# Nanobody design against a RelE/StbE family toxin

The target is an addiction module toxin of the RelE/StbE family, from Chloroflexota.

Target sequence: MTYRLKLTRQARAEIDTLPGNMRQRIRRTIAQLAENPRPDNAKALRGELRGYYRVRIEAYRIIYTVDDDVVVVEVVRVAKRSPRTYDHL

Starting nanobody, numbered sequentially along the chain: EVQLLESGGGLVQPGGSLRLSCAASGRIDSSYVMGWFRQAPGKGREFVATITGPLGRTYYGDSVKGRFTISRDNSKNTAYLQMNSLRAEDTAVYYCAASTIFTEGLLSPERYNYWGQGTQVTVSS

Structure prediction before any mutation:
Amino acid sequence: MTYRLKLTRQARAEIDTLPGNMRQRIRRTIAQLAENPRPDNAKALRGELRGYYRVRIEAYRIIYTVDDDVVVVEVVRVAKRSPRTYDHL
Amino acid sequence: EVQLLESGGGLVQPGGSLRLSCAASGRIDSSYVMGWFRQAPGKGREFVATITGPLGRTYYGDSVKGRFTISRDNSKNTAYLQMNSLRAEDTAVYYCAASTIFTEGLLSPERYNYWGQGTQVTVSS
């Protein structure tokens, strides 16, 4: 089953600022989430972030949601870890 | 850049209702967390409510659970706080806040990087 991909405006902007090699890797990983939205290296987030998933690629992380009812993966953020977020990863 | 503009504050009798609005402008979408905090004179900012990104999950401070409802309309980039069964202790300046930081601790004001100017809510006979 192939999921439809959506990106938030923020996630699209964040991808556009990535270095070329990392941008390609991030785009490939996002495309793979359409085929398998919960790969083995994905983490389901907890607490206030319950319902969100994270996949990490080097210093970057992809935050996304999965809606199995409408078969959509929505990429919410593509961000490099920052000092304010390191304690959650 | 994100700017937040609150409206809907005012004077209301105990037991009454108000709806606060927070219009967001600039580069904002459903990826932002939006929330409400309040500050009574001489006190720190108290968490009221927050609504998370695309999933729209909501969390409330203990003092407002069951009486207040946060919602958002992503097509208008606007968050709302419906306040019912208002009490004198709800009197405060209410601040809208937004965060681009996708981390735990969203009940804490330091996790929010954008703030509105505040709107006064006064509950009095």
């Amino acid at each position: 089953m192939t999921y439809r991909l959506k990106l938030t405006r923020q996630a699209r902007a964040e991808i556009d600022t990535l270095p070329g090699n990392m941008r390609q890797r991030i785009r490939r990983t996002i495309a793979q989430l359409a085929e398998n939205p919960r790969p083995d290296n994905a983490k389901a987030l907890r607490g206030e972030l319950r319902g969100y998933y994270r996949v990490r690629i080097e210093a970057y992380r992809i935050i996304y949601t999965v809606d199995d009812d409408v078969v959509v993966v929505e990429v919410v953020r593509v961000a490099k870890r920052s000092p304010r977020t390191y304690d959650h990863l | 850049e994100v700017q937040l503009l609150e409206s809907g504050g005012g004077l209301v009798q105990p037991g009454g209702s108000l709806r606060l609005s927070c219009a967001a402008s600039g580069r904002i979408d459903s990826s932002y967390v939006m929330g409400w905090f309040r500050q009574a004179p001489g006190k720190g900012r108290e968490f009221v409510a927050t609504i998370t990104g695309p999933l729209g999950r909501t969390y409330y401070g203990d003092s407002v659970k069951g009486r207040f409802t946060i919602s958002r309309d992503n097509s208008k980039n606007t968050a709302y706080l419906q306040m019912n069964s208002l009490r004198a202790e709800d009197t405060a300046v209410y601040y809208c806040a937004a965060s681009t930081i996708f981390t735990e601790g969203l009940l804490s004001p330091e996790r929010y990087n954008y703030w509105g100017q505040g709107t006064q809510v006064t509950v009095s006979s």

All structures and effects on binding described here come from computation, not from experiment.

## CDR1, CDR2 and the central hydrophobic patch

The first variant is G56L+R57N, in CDR2. Binding to the target is predicted to be enhanced. Binder R57 lies against target R50 and hydrogen-bonds to its backbone, bringing two positive charges together. The neutral N57 keeps a bond to that backbone and adds one to the backbone of target E48, so relief of repulsion is a plausible explanation. Position 56 makes no lasting contact as either residue, though its contribution cannot be separated. Both mutations are carried forward.

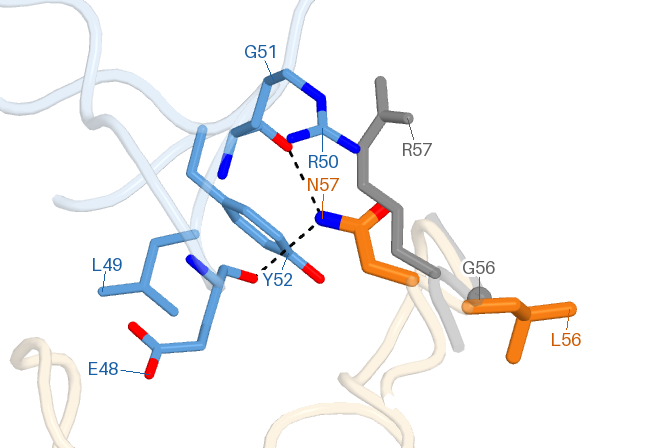
G56L+R57N near target E48, R50 and Y52, with old side chains in gray, new ones in orange and target residues in blue. Dashes in these pictures mark polar contacts in a single prediction; some don't hold up in repeat predictions, and the text doesn't count them.

For the S31D+Y59F variant, predicted affinity falls relative to the best design so far. In CDR1, S31 rests on target T8 and V76, whereas D31 keeps T8 and bonds to the Q10 backbone. Binder D29 gains a salt bridge with target R9 but loses its bonds to the R9 and Q10 backbone. In CDR2, F59 still lies on target E48 and adds G47. The disturbed CDR1 bonding may be the cost, and neither mutation is kept.

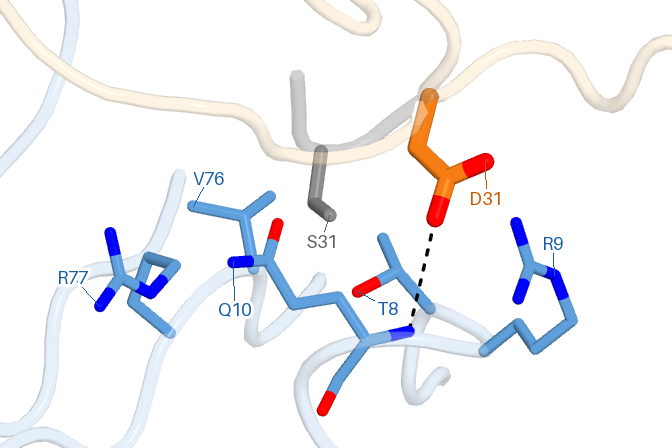
S31D beside target T8, R9, Q10 and V76.

For the binder carrying Y32K+N57D, the modelled association is strongly disfavored, and no reliable complex emerges. Y32 only grazes target Q10, while N57 bonds to the backbone of target E48 and R50. Aspartate cannot donate hydrogen bonds as an amide does and would put a negative charge near E48, but the lysine could equally be responsible. The pair is dropped.

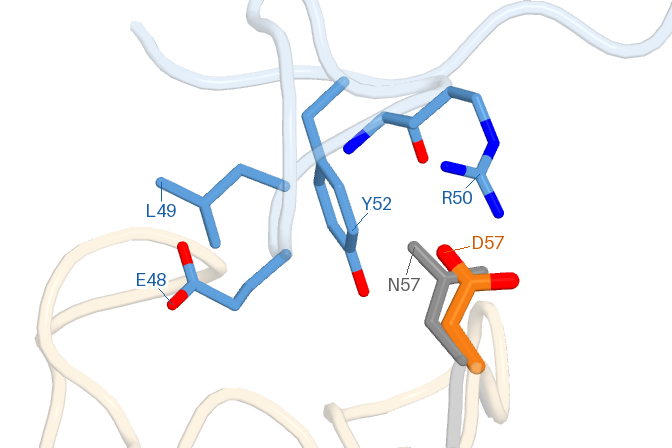
N57D laid onto the earlier design's pose, near target E48, L49, R50 and Y52.

P54V+F102L, in the binder's CDR2 and CDR3, is predicted to strengthen binding. P54 sits on target Y52, E74 and V76. V54 sits on T65 and E74 instead and forms a backbone hydrogen bond with Y52, while binder G53 loses its own. L102 keeps the phenylalanine's hydrophobic contacts with target L49, I63 and V76 but gives up Y52, and binder T100 gains a bond to target R77. A smaller aliphatic residue may fit this patch better, though neither mutation is tested alone. This becomes the best design so far.

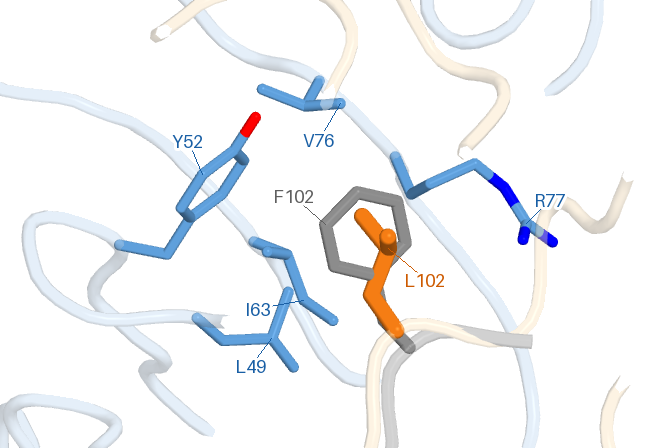
F102L among target L49, Y52, I63, V76 and R77.

Variant D29E+G105P has decreased predicted affinity relative to that design. In CDR1, E29 reproduces the contacts of D29, lying on target R9 and bonding to the R9 and Q10 backbone. In CDR3, P105 loses the backbone bond that G105 makes with target E48. Proline lacks an amide hydrogen and restricts the loop, which makes it the likelier cause. Both mutations are discarded.

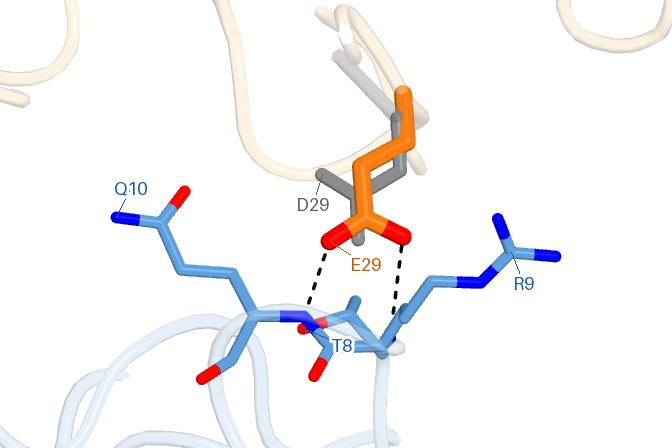
D29E beside target T8, R9 and Q10.

Next is Y59S, in CDR2. Binding is predicted to be enhanced by it. The tyrosine lies against target E48, whereas the serine only brushes E48 and R50, and binder L106 loses a backbone bond to E48. These contacts do not explain the gain, although a small residue might leave the target loop more room. Y59S is carried forward.

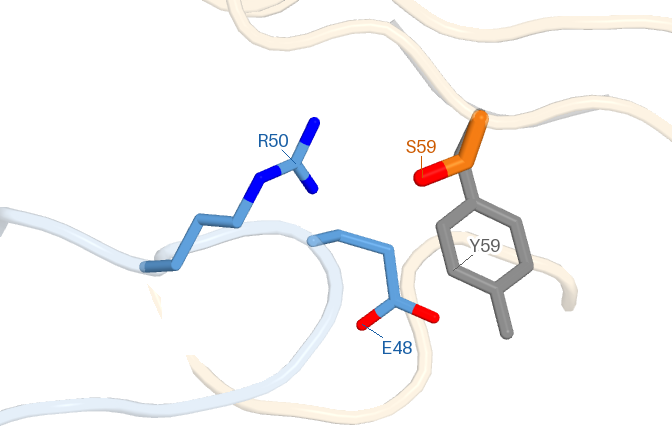
Y59S near target E48 and R50.

## CDR3 and the target loop around E48

For the E104R variant, predicted affinity falls sharply relative to the best design so far, and the binder cannot be placed with confidence. E104 makes only glancing contact with target R46 and L49. However, the target has several basic residues in this area, so reversing the charge plausibly introduces repulsion. E104 is retained.

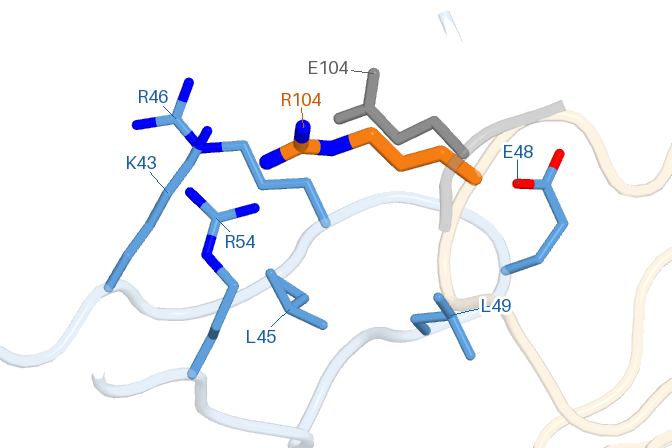
E104R laid onto the earlier design's pose, near target K43, R46, E48 and R54.

For the binder carrying E104R+S108P, the computed association is strongly disfavored, again without a dependable structure. Binder S108 has no regular contact with the target. E104R alone already has this effect, so the variant shows only that the proline does not rescue it. Neither is kept.

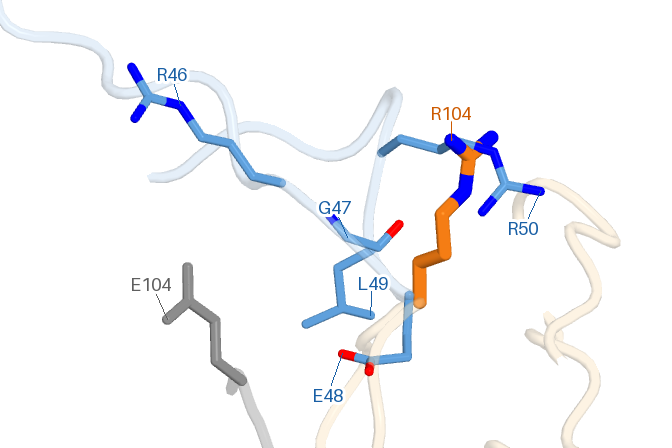
E104R laid onto the earlier design's pose, beside target R46, E48, L49 and R50.

L107R, further along CDR3, leaves predicted binding about as it is. The leucine rests on target E48, while the arginine hardly reaches it and forms no salt bridge. An opposite charge nearby is evidently not enough to bring a gain, and L107 stays.

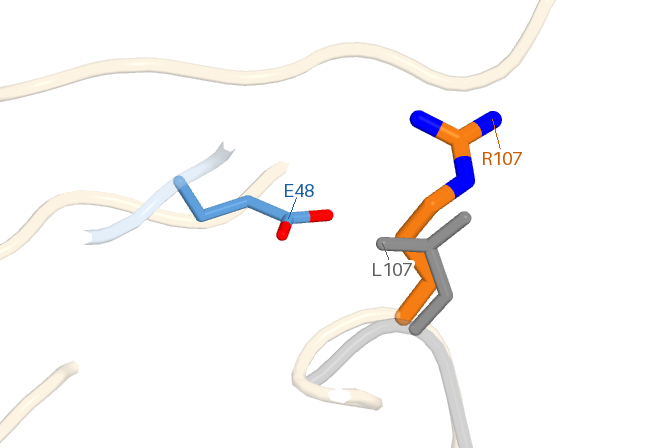
L107R next to target E48.

Variant S99G, at the start of CDR3, roughly matches the best design so far in predicted affinity. Neither residue holds a contact with the target. Further along the loop, binder E104 now lies on target R46 and bonds to its backbone, and binder G105 makes a backbone bond to target E48. These additions bring no net benefit, perhaps because glycine also loosens the loop. S99 stays.

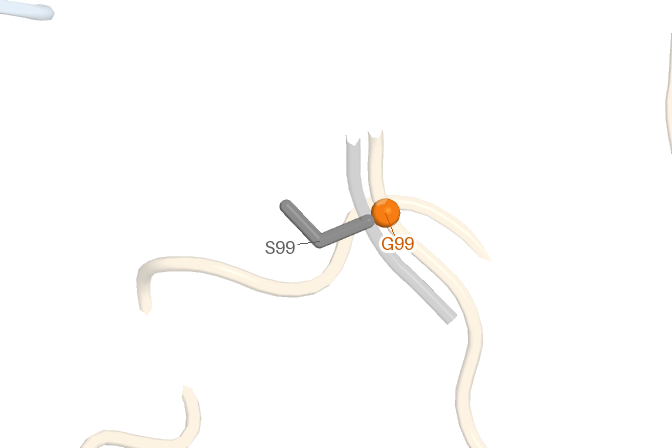
S99G, with no target residue close enough to be drawn.

## The CDR1 edge and the CDR3 face

Here S31Y is examined. Binding is predicted to be diminished by it. In the best design so far, S31 fits against target T8 and Q10. The tyrosine leaves T8 and spreads across Q10, V76 and R77. Meanwhile binder D29, T52 and N57 lose hydrogen bonds to target R9, Y52 and E48, respectively. The large ring appears to shift the binder at the expense of established bonds, and it is not adopted.

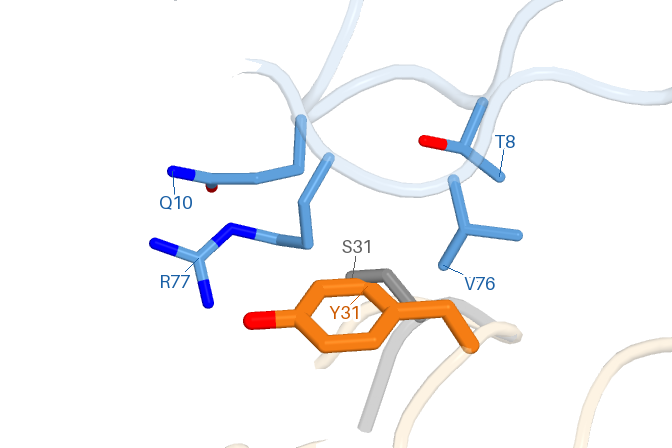
S31Y among target T8, Q10, V76 and R77.

For the L102M+R111Y variant, predicted affinity drops steeply, and no trustworthy bound structure is obtained. Binder L102 covers target L49, I63 and V76, whereas binder R111 only skims target L89. Replacing the branched leucine with a flexible methionine could spoil that central fit, but an effect of the tyrosine on CDR3 cannot be excluded. Both are dropped.

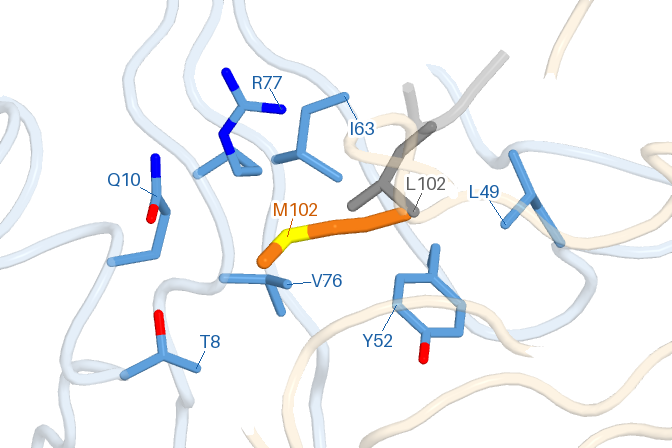
L102M laid onto the earlier design's pose, among target L49, Y52, I63 and V76.

For the binder carrying E104R+R111E, the modelled association is strongly disfavored, and the binder's placement is uncertain. Both original residues contact the target only lightly. The swap preserves the binder's net charge, which suggests that the location of the charge matters more than the total, though R111E may carry its own cost. The swap is not kept.

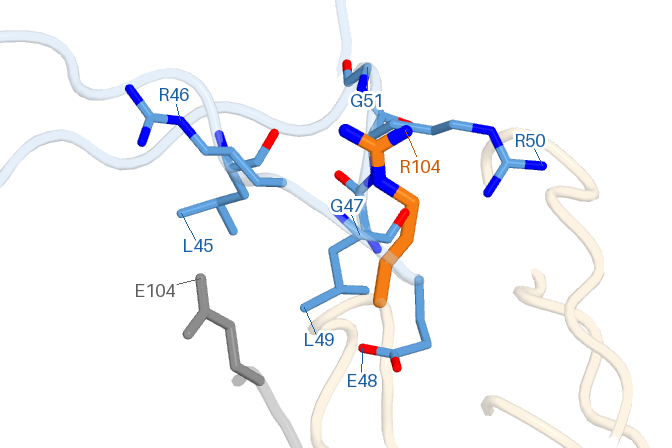
E104R laid onto the earlier design's pose, along the target loop from L45 to G51.

L106H, in the binder's CDR3, is predicted to weaken binding greatly and yields no convincing complex. L106 lies against target E48 and L49. A polar, rigid imidazole is probably a poor substitute for a nonpolar chain in this space, so the leucine is retained.

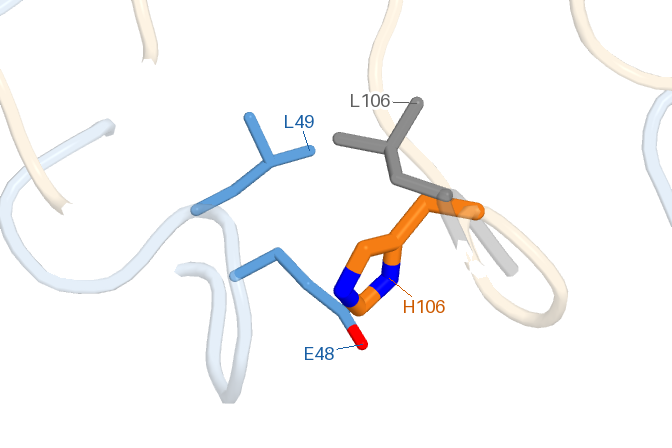
L106H laid onto the earlier design's pose, beside target E48 and L49.

Variant S31D, this time alone, has greatly decreased predicted affinity. The aspartate leaves the serine's place against target T8 and Q10, touching V76 and hydrogen-bonding to Y52 instead. Binder D29 loses its bond to the target R9 backbone, and binder V54 comes away from target T65 and E74. As with tyrosine, a larger replacement seems to disturb the surrounding interface, and here a charge also meets hydrophobic V76. S31 stays.

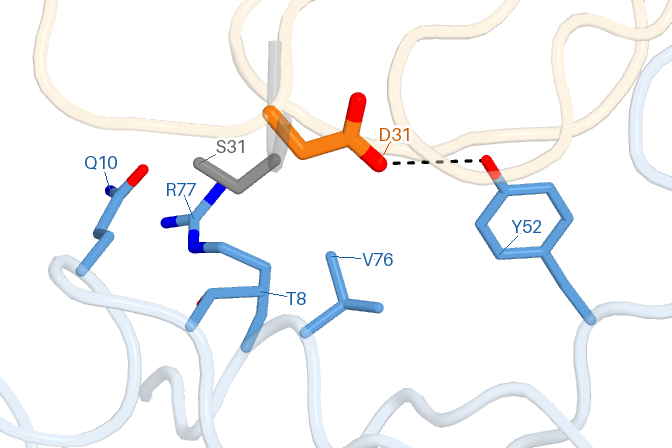
S31D among target T8, Q10, Y52 and V76.

Here L106M+L107R is examined. Predicted binding is essentially unaffected. M106 keeps the contact with target E48 but loses L49, and R107 rests on E48 much as the leucine does. Set beside the histidine result, this suggests that position 106 depends more on a pliable nonpolar side chain than on touching L49. Neither mutation is adopted.

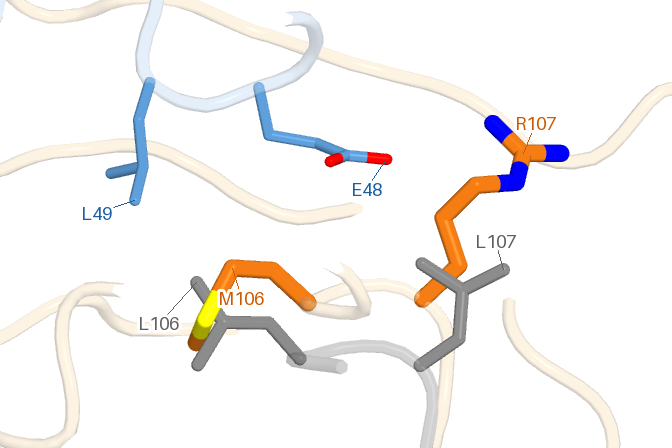
L106M+L107R beside target E48 and L49.

## The whole interface

The best design overall carries P54V, G56L, R57N, Y59S and F102L. It is predicted to bind far better than the starting nanobody, with moderate confidence in the modelled interface.

Final sequence: EVQLLESGGGLVQPGGSLRLSCAASGRIDSSYVMGWFRQAPGKGREFVATITGVLLNTSYGDSVKGRFTISRDNSKNTAYLQMNSLRAEDTAVYYCAASTILTEGLLSPERYNYWGQGTQVTVSS

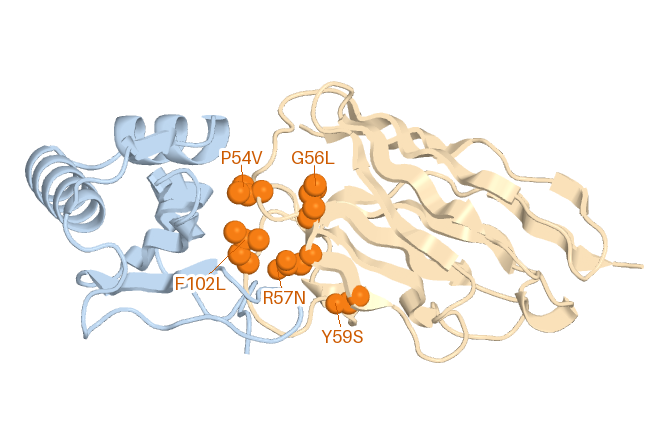
The final complex, with the target in pale blue, the binder in pale orange and the side chains that differ from the start as orange spheres.

## What the target wants from a binder

On the target's strands, the predictions favor aliphatic side chains. Binder L102 covers target L49, I63 and V76, while binder V54 and L55 together cover target G51, Y52, T65 and E74. The evidence for V54 and L102 comes from their introduction as a pair. Hydrogen bonds from binder T52 and V54 to target Y52, and from binder T100 to target R77, flank these contacts.

At the target loop around E48 and R50, the predictions favor a neutral amide at binder position 57 that bonds to the backbone, a result obtained alongside G56L. They also favor serine over tyrosine at 59, glutamate over arginine at 104, and a nonpolar chain at 106. Position 107 accepts leucine or arginine. At the target's T8, R9 and Q10, the favored arrangement is binder D29 bonding to the backbone, with a small, uncharged serine at 31.

The clearest mutations to avoid are E104R, L106H, S31D and S31Y, each of which lowers predicted binding by itself. Y32K+N57D, D29E+G105P and L102M+R111Y are disfavored as pairs. Extra contacts alone are a poor guide here, since new ones often come at the cost of existing hydrogen bonds.